# Minibinder variants against a Caenorhabditis DUF38 domain-containing protein

A lone tyrosine, flanked by two leucines, marks the strand at the centre of this site on a Caenorhabditis DUF38 domain-containing protein. The structures and effects described here come from computational prediction, and real binding may differ.

Target sequence: METLSLKIMYSDLIATIDDGVNEKVTLKDKSNVANQVKNYLSKRFLNEPTVGLEEISILLLSYHNPPQLPPNLPCTNWIIKCESYTPYVLDLLNSIPPNCDKLEIEIDNWSFKEIAGTEQVKTAKELSLKISDPGIELGVSEEQIQNFEAVKLYLNGVKKR

Starting binder sequence: HPESQEVYFDLGGRRAVILASRRGIDAVAQSERILEDAQRLIPAAAAKYGVTRPEDIRVRIEP

Computed backbone of the complex, before any changes:
């Protein structure tokens, strides 16, 4: 069965969903975009799907509502990127199944302290944590790192003295 | 937890890696600066895998 690498972008009052092949959808609704994304994913990937999911990549840009995902999405490879501080990355992580094969999280200018405590991060088999801003520490303690089950762990960030 | 773990660090294109298992800890870094970050994890990795002998902890720089 053919598989897709899906890209979802949330920005202000808009979400876009790009399947990388022939479908790019723009969803606009001030109060309802997260639910529209959830419904799209359910309809296409859970209700008699004709295609599989290789990877889901989510970009959060200045989005002010918690993202929503349907339960039981058949995907174990996730990429999450947040370009500005948002507590909603935790809500998104709580919606992803634990024990992912690959989980990559990139944040711009804050800390992984709260993110590293989630079950999804602790149970990922391959884990990548990255901070884009060179002035910011990852914020993950040595004790938290030892609780990660990942066989391969990438800690990508710039530390200041 | 797994029988072994690989931890990768990247700082401005310079890399370090820690390979940890019951047989020991090997850390390789491309600079002293990124080695410092990697070395902070060595005591916890040693405890996790039961590595108690100093000769089983090897650290080097390979630019």
């Amino acid at each position: 069965m053919e598989t897709l690498s899906l890209k979802i972008m949330y920005s202000d009052l808009i979400a876009t969903i790009d399947d990388g092949v022939n479908e790019k959808v723009t969803l606009k609704d001030k109060s309802n975009v997260a639910n529209q994304v959830k419904n799209y994913l359910s309809k296409r990937f859970l209700n008699e799907p004709t295609v599989g999911l290789e990877e889901i990549s989510i970009l959060l840009l200045s989005y002010h509502n918690p993202p929503q995902l349907p339960p039981n999405l058949p995907c174990t490879n996730w990429i999450i990127k947040c370009e500005s501080y948002t507590p909603y990355v935790l809500d998104l992580l709580n919606s992803i199944p634990p024990n992912c094969d690959k989980l990559e999280i990139e944040i711009d200018n804050w800390s992984f302290k709260e993110i590293a405590g989630t079950e999804q991060v602790k149970t990922a088999k391959e884990l990548s944590l990255k901070i884009s801003d060179p002035g910011i520490e990852l914020g993950v303690s040595e004790e938290q790192i030892q609780n990660f089950e990942a066989v391969k762990l990438y800690l990508n960030g710039v530390k200041k003295r | 937890h797994p029988e072994s773990q690989e931890v990768y660090f990247d700082l401005g294109g310079r890399r370090a890696v820690i390979l940890a298992s019951r047989r020991g800890i090997d850390a390789v870094a491309q600079s002293e600066r990124i080695l410092e970050d990697a070395q902070r994890l060595i005591p916890a990795a040693a405890a996790k895998y039961g590595v108690t002998r100093p000769e089983d902890i090897r650290v080097r720089i390979e630019p």

The binder has 63 residues, so all higher residue numbers belong to the target. In the starting design, the binder's first strand pairs with the target around that tyrosine, Y154, from V151 to G157. The binder's helix lies against the target's helical residues E142, I145 and Q146, and against K159 in a loop. Each candidate is made from the baseline, the best design up to that point, and compared with it.

1. The predicted effect of Y8F with L41S on binding is negative. In the baseline, Y8 rests against target Y154, and L41 touches E142 and I145. The candidate has no reliable pose. Shrinking leucine to a polar serine plausibly costs hydrophobic contact, but this cannot be separated from the loss of the Y8 hydroxyl.

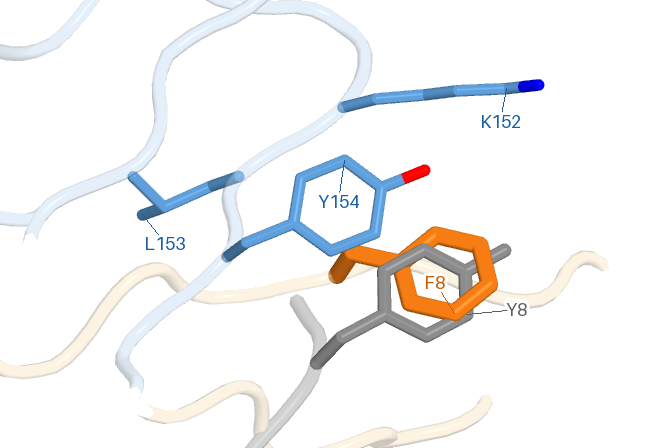
Y8F laid onto the baseline pose near target K152, L153 and Y154, with the old side chain gray, the new one orange and target residues blue. Each close-up shows one of several predicted models, with close polar atoms joined by dashes; only those that persist from model to model count as bonds in the text.

2. Predicted affinity for the E6W and V7W candidate goes down. Binder E6 normally pairs its backbone with target V151 and L153, while V7 sits against L153 and L155. Adjacent tryptophans may be too bulky for this closely paired strand, though the placement is too uncertain to show a clash.

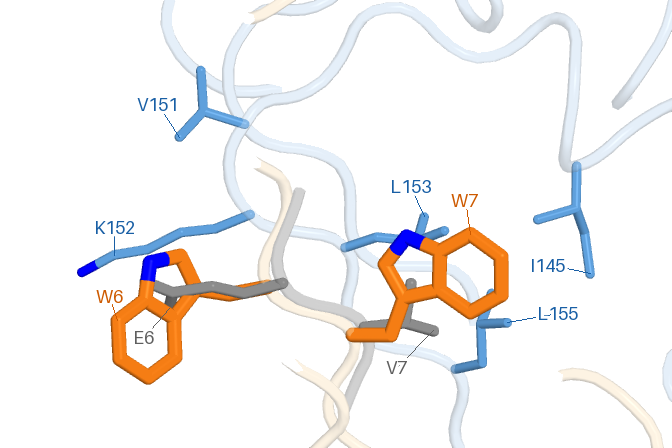
E6W and V7W with target I145, V151, K152, L153 and L155.

3. Against the baseline, Q5Y is predicted to make a poorer binder. Q5 hydrogen-bonds to the backbone of target A150, and with tyrosine there no dependable pose emerges. A rigid ring probably cannot put its hydroxyl where the flexible glutamine puts its amide.

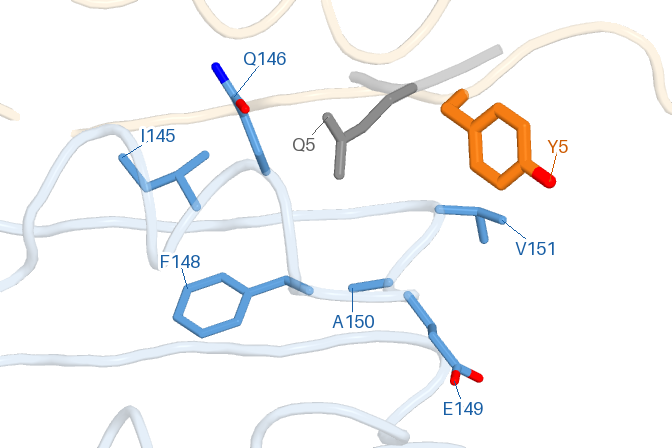
Q5Y beside target I145, Q146 and the loop from F148 to V151.

4. The computed effect of Y8H with R40F on binding is strongly positive. H8 keeps the tyrosine's backbone bonds to target L153 and L155 and its contact with Y154. At position 40, an arginine close to the like charge of K159 gives way to a phenyl ring against I145. Binder L11 also gains contact with G157, and K48 with Q146. Trading repulsion for hydrophobic contact is a likely explanation, although neither swap is tested alone. Both enter the baseline.

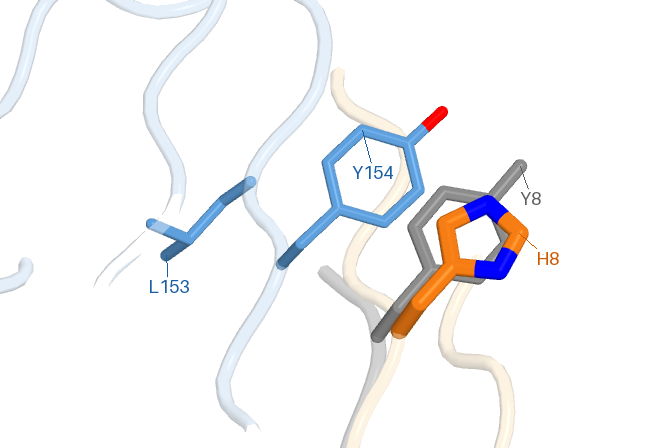
Y8H next to target L153 and Y154.

5. With F40L and A44V, predicted affinity falls. V44 reaches target Q146 as well as the alanine's partners, E142 and I145. L40, however, loses the ring's contact with I145 and only grazes E142, which may outweigh anything the valine adds.

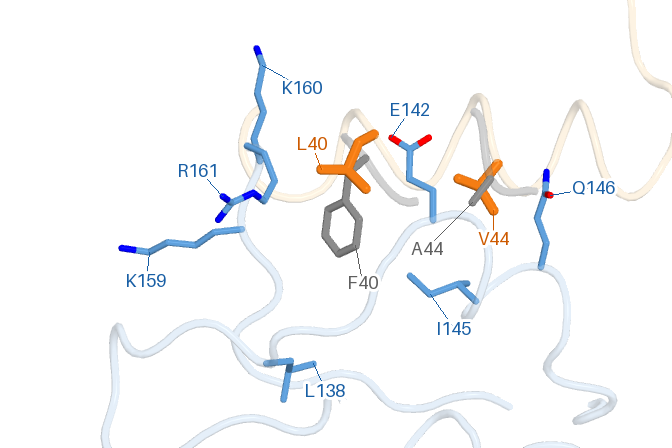
A44V and F40L among target residues including E142, I145, Q146 and K159.

6. Q5E is expected to leave a much poorer binder than the baseline. The hydrogen bond to the backbone of target A150 disappears, E5 finds no lasting partner, and the binder adopts a different pose. Glutamate has nearly the shape of glutamine but cannot donate a hydrogen bond, which suggests that this loop needs a donor.

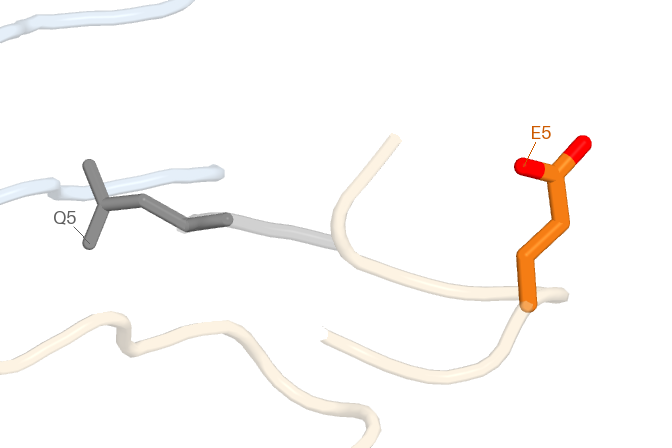
Q5E, with the earlier binder laid onto the new pose.

7. The modelled effect of P2W on binding is negative. In the binder's opening loop, P2 touches target E149 and V151, whereas the larger tryptophan keeps only E149. The compact proline ring seems to fit this spot better.

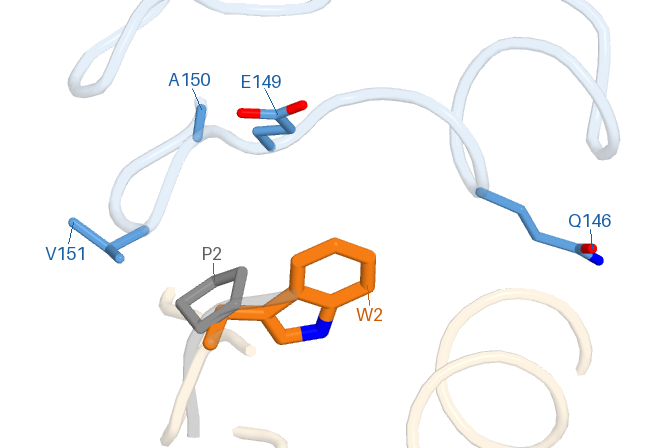
P2W near target Q146, E149, A150 and V151.

8. Predicted affinity for the S4W and F40H candidate drops sharply. S4 only brushes target V151, while W4 reaches I145 and L153, and binder Q5 gains contact with V151. Yet H40 meets E142 instead of I145, P2 leaves E149, and D10 and L11 both lose G157, including a backbone hydrogen bond. The new contacts may come at the expense of strand pairing.

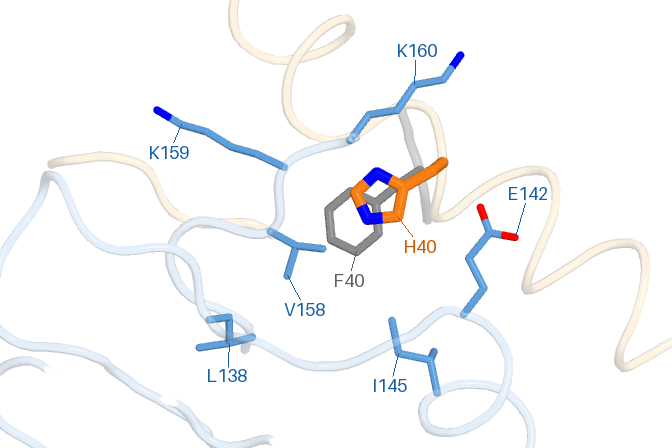
F40H with target residues including E142, I145, V158 and K159.

9. Compared with the baseline, F9A with F40I is predicted to bind less well. F9 lies against target L155 and V158, but alanine scarcely reaches L155. I40 retains I145 and adds R161. Lost hydrophobic surface at position 9 is a reasonable suspect, though the candidate gives up both rings at once.

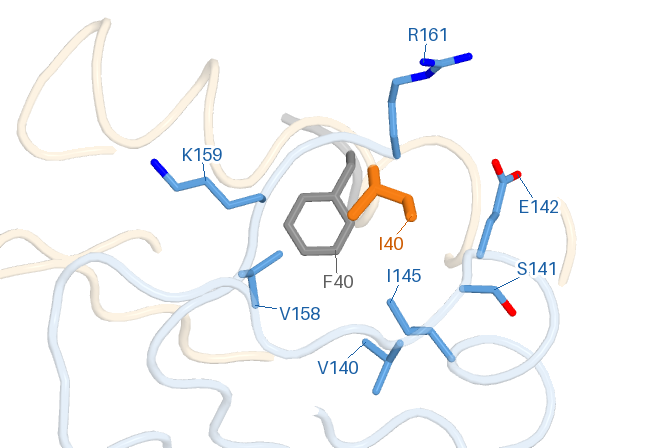
F40I with target residues including E142, I145, K159 and R161.

10. F9R with L11I has a strongly negative predicted effect on binding. Beforehand, F9 contacts target L155 and V158, and L11 contacts G157 and K159. Afterwards the binder cannot be placed with confidence. Arginine would bring charge to a nonpolar patch near a lysine, and isoleucine's branching may add a poor fit.

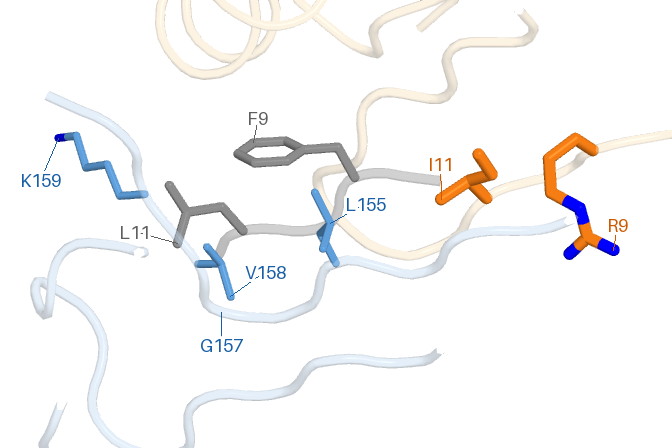
F9R and L11I laid onto the baseline pose, with target L155, G157, V158 and K159.

11. Computed affinity for E6L goes down steeply. Leucine keeps the same backbone hydrogen bonds to target V151 and L153, so the contacts do not explain the result. One possibility is a lost attraction between the glutamate and nearby target K152.

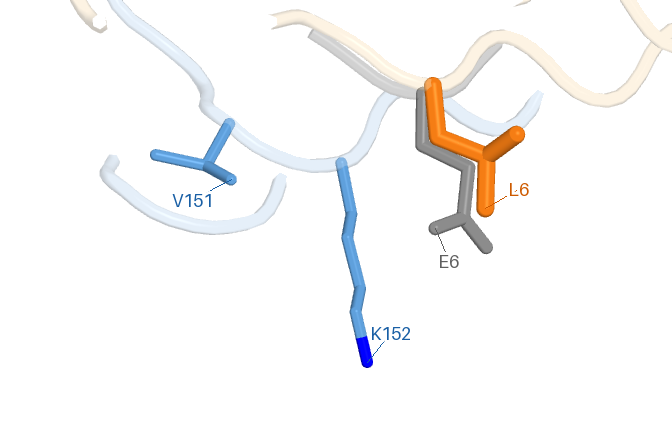
E6L beside target V151 and K152.

12. Against the baseline, P43S is predicted to make a better binder. Proline hardly meets target E142, whereas serine hydrogen-bonds to it. Removing a proline may also let the binder's helix settle more comfortably. S43 is carried forward.

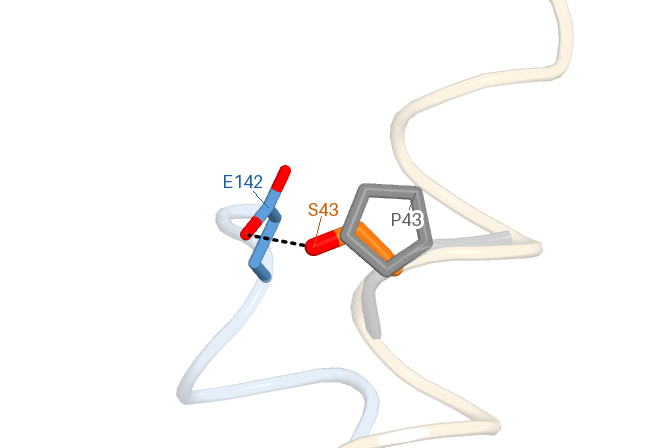
P43S next to target E142.

13. The expected effect of Q5M with K48D on binding is negative. Methionine loses the hydrogen bond to the backbone of target A150. D48 still touches Q146 but lacks the lysine's bond to the backbone of F148, and the bond from binder S43 to E142 goes too. Both swaps remove side-chain donors facing the same loop, a likely source of the loss.

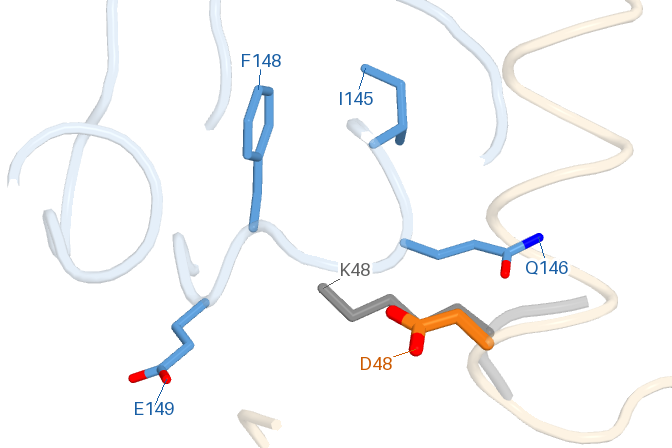
K48D with target I145, Q146, F148 and E149.

14. Predicted affinity for D10H stays about the same, and the baseline keeps D10. Either residue pairs through its backbone with target L155 and G157 and leans against N156. This position appears to rely more on its main chain than on its charge.

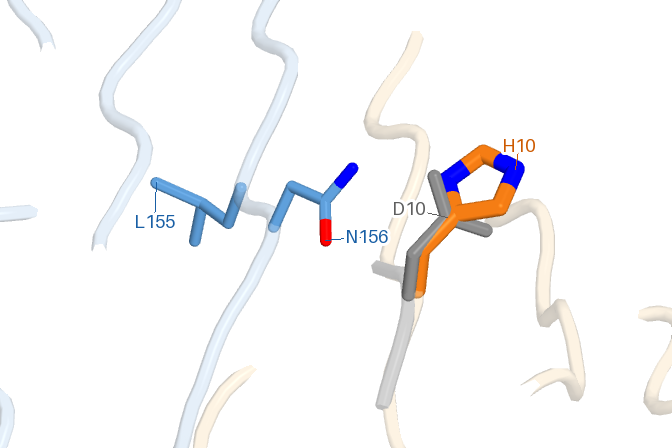
D10H beside target L155 and N156.

15. D10P is predicted to give a far poorer binder than the baseline. Contact with target N156 survives, but the backbone bonds to L155 and G157 do not. Proline has no amide hydrogen and constrains the chain, which probably unpairs this end of the strand.

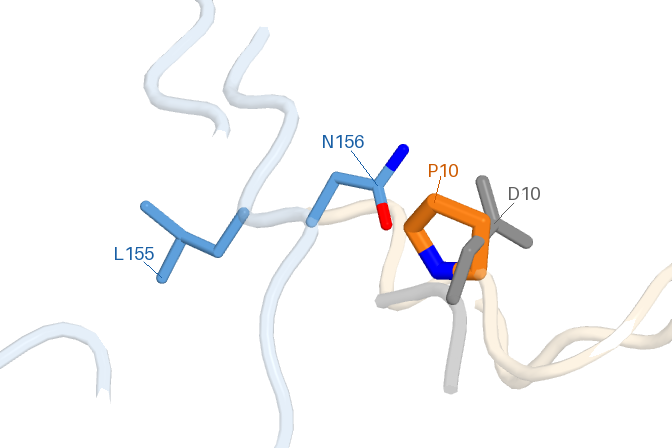
D10P beside target L155 and N156.

16. The modelled effect of F40Y with L41M on binding is strongly negative. In this baseline F40 touches target E142, I145 and K159, of which tyrosine keeps only I145. L41 spans I145 and L155, while methionine keeps only L155. Binder D37 gains a salt bridge with K159, apparently too little to offset the thinner packing.

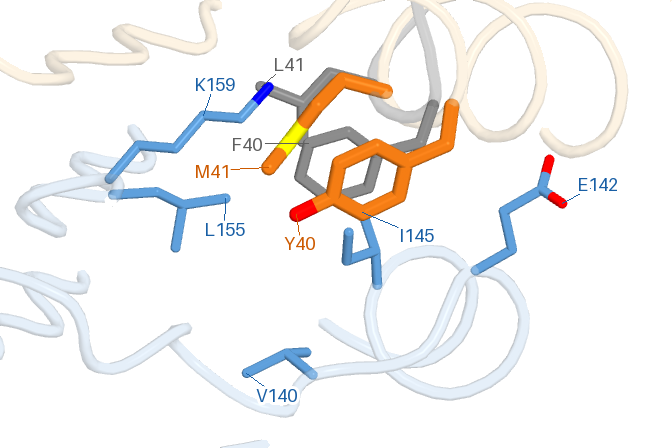
F40Y and L41M with target V140, E142, I145, L155 and K159.

17. With D10I and A45L, predicted affinity goes up. I10 preserves the backbone bonds to target L155 and G157 and the contact with N156. L45 reaches I145, where alanine has no consistent partner. Binder Q5 gains a hydrogen bond to the F148 backbone, and the A44 backbone gains one to Q146. Meanwhile F40 trades I145 for K160, F9 loses L155, and L11 loses V158. Both the leucine's reach and isoleucine's preference for strands may contribute, and both swaps join the baseline.

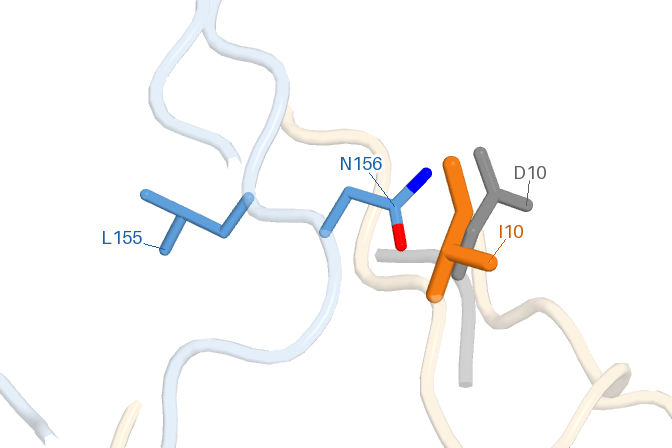
D10I beside target L155 and N156.

18. A27V with V59I is predicted to leave binding essentially unchanged. These positions lie in the binder's third and fourth strands and make no persistent target contact before or after, which is consistent with a neutral result. Neither swap is kept.

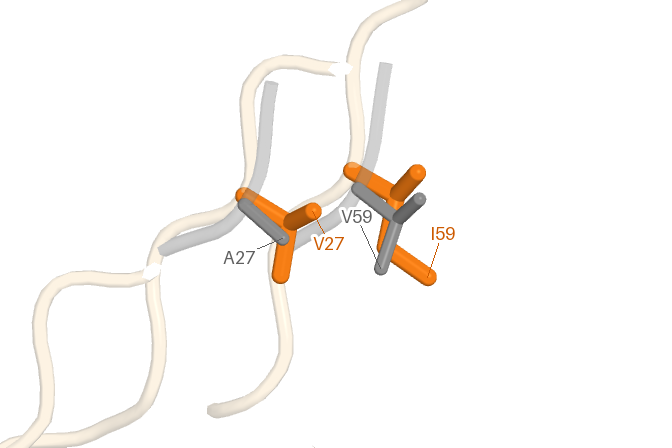
A27V and V59I in the binder.

19. The computed effect of P2I with E6D on binding is strongly negative. I2 touches target E149 as proline does. D6 holds the backbone pairing with V151 and L153 but loses contact with K152. Binder F40 also leaves K160, while L11 regains V158. Aspartate may be too short to stand in for glutamate, though the loss of proline could also matter.

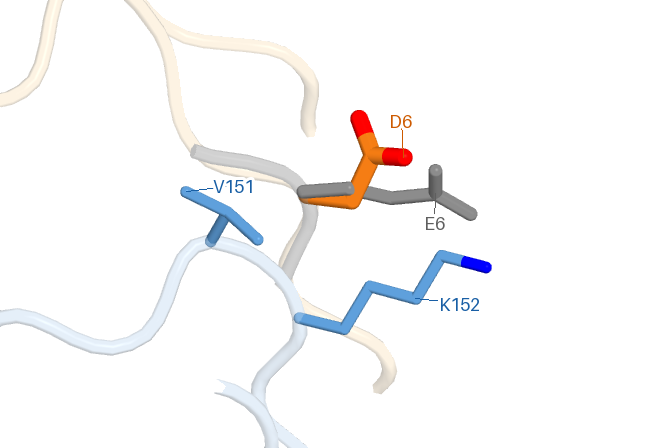
E6D beside target V151 and K152.

The best design overall is candidate 17, which carries Y8H, D10I, R40F, P43S and A45L. It has a confidently modelled interface and is predicted to bind far better than the start.

Final binder sequence: HPESQEVHFILGGRRAVILASRRGIDAVAQSERILEDAQFLISALAAKYGVTRPEDIRVRIEP

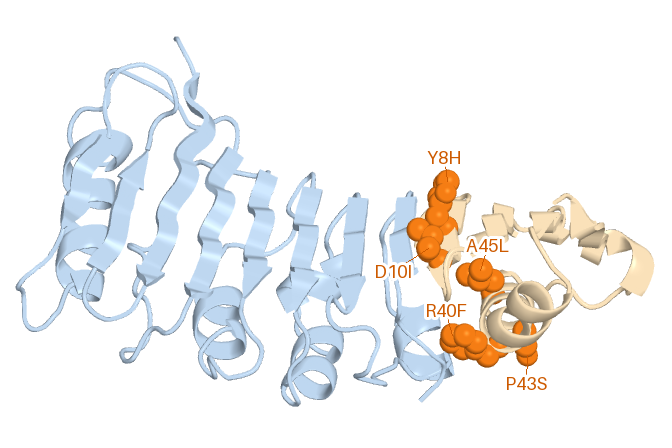
The final complex, with the target pale blue, the binder pale orange and the side chains that differ from the start as orange spheres.

The predictions favor a binder strand whose backbone pairs with target V151, L153, L155 and G157 through positions 6, 8 and 10. Position 10 accepts aspartate, histidine or isoleucine, but not proline. Position 6 does best with glutamate, perhaps because it offers K152 both charge and reach. Toward the target's F148 to V151 loop, the favored residues are a compact proline at 2 and hydrogen-bond donors, most clearly glutamine at 5 and probably lysine at 48.

On the binder's helix, the predictions favor leucines at 41 and 45 against target I145, a small polar serine at 43 near E142, and phenylalanine rather than a positive charge at 40 near K159. Of these, only the serine is tested alone. The changes to avoid are those that break the strand pairing or remove the donors facing the loop. On less direct evidence, it also seems best to keep F9, F40 and L41 and to avoid tryptophans around the start of the strand.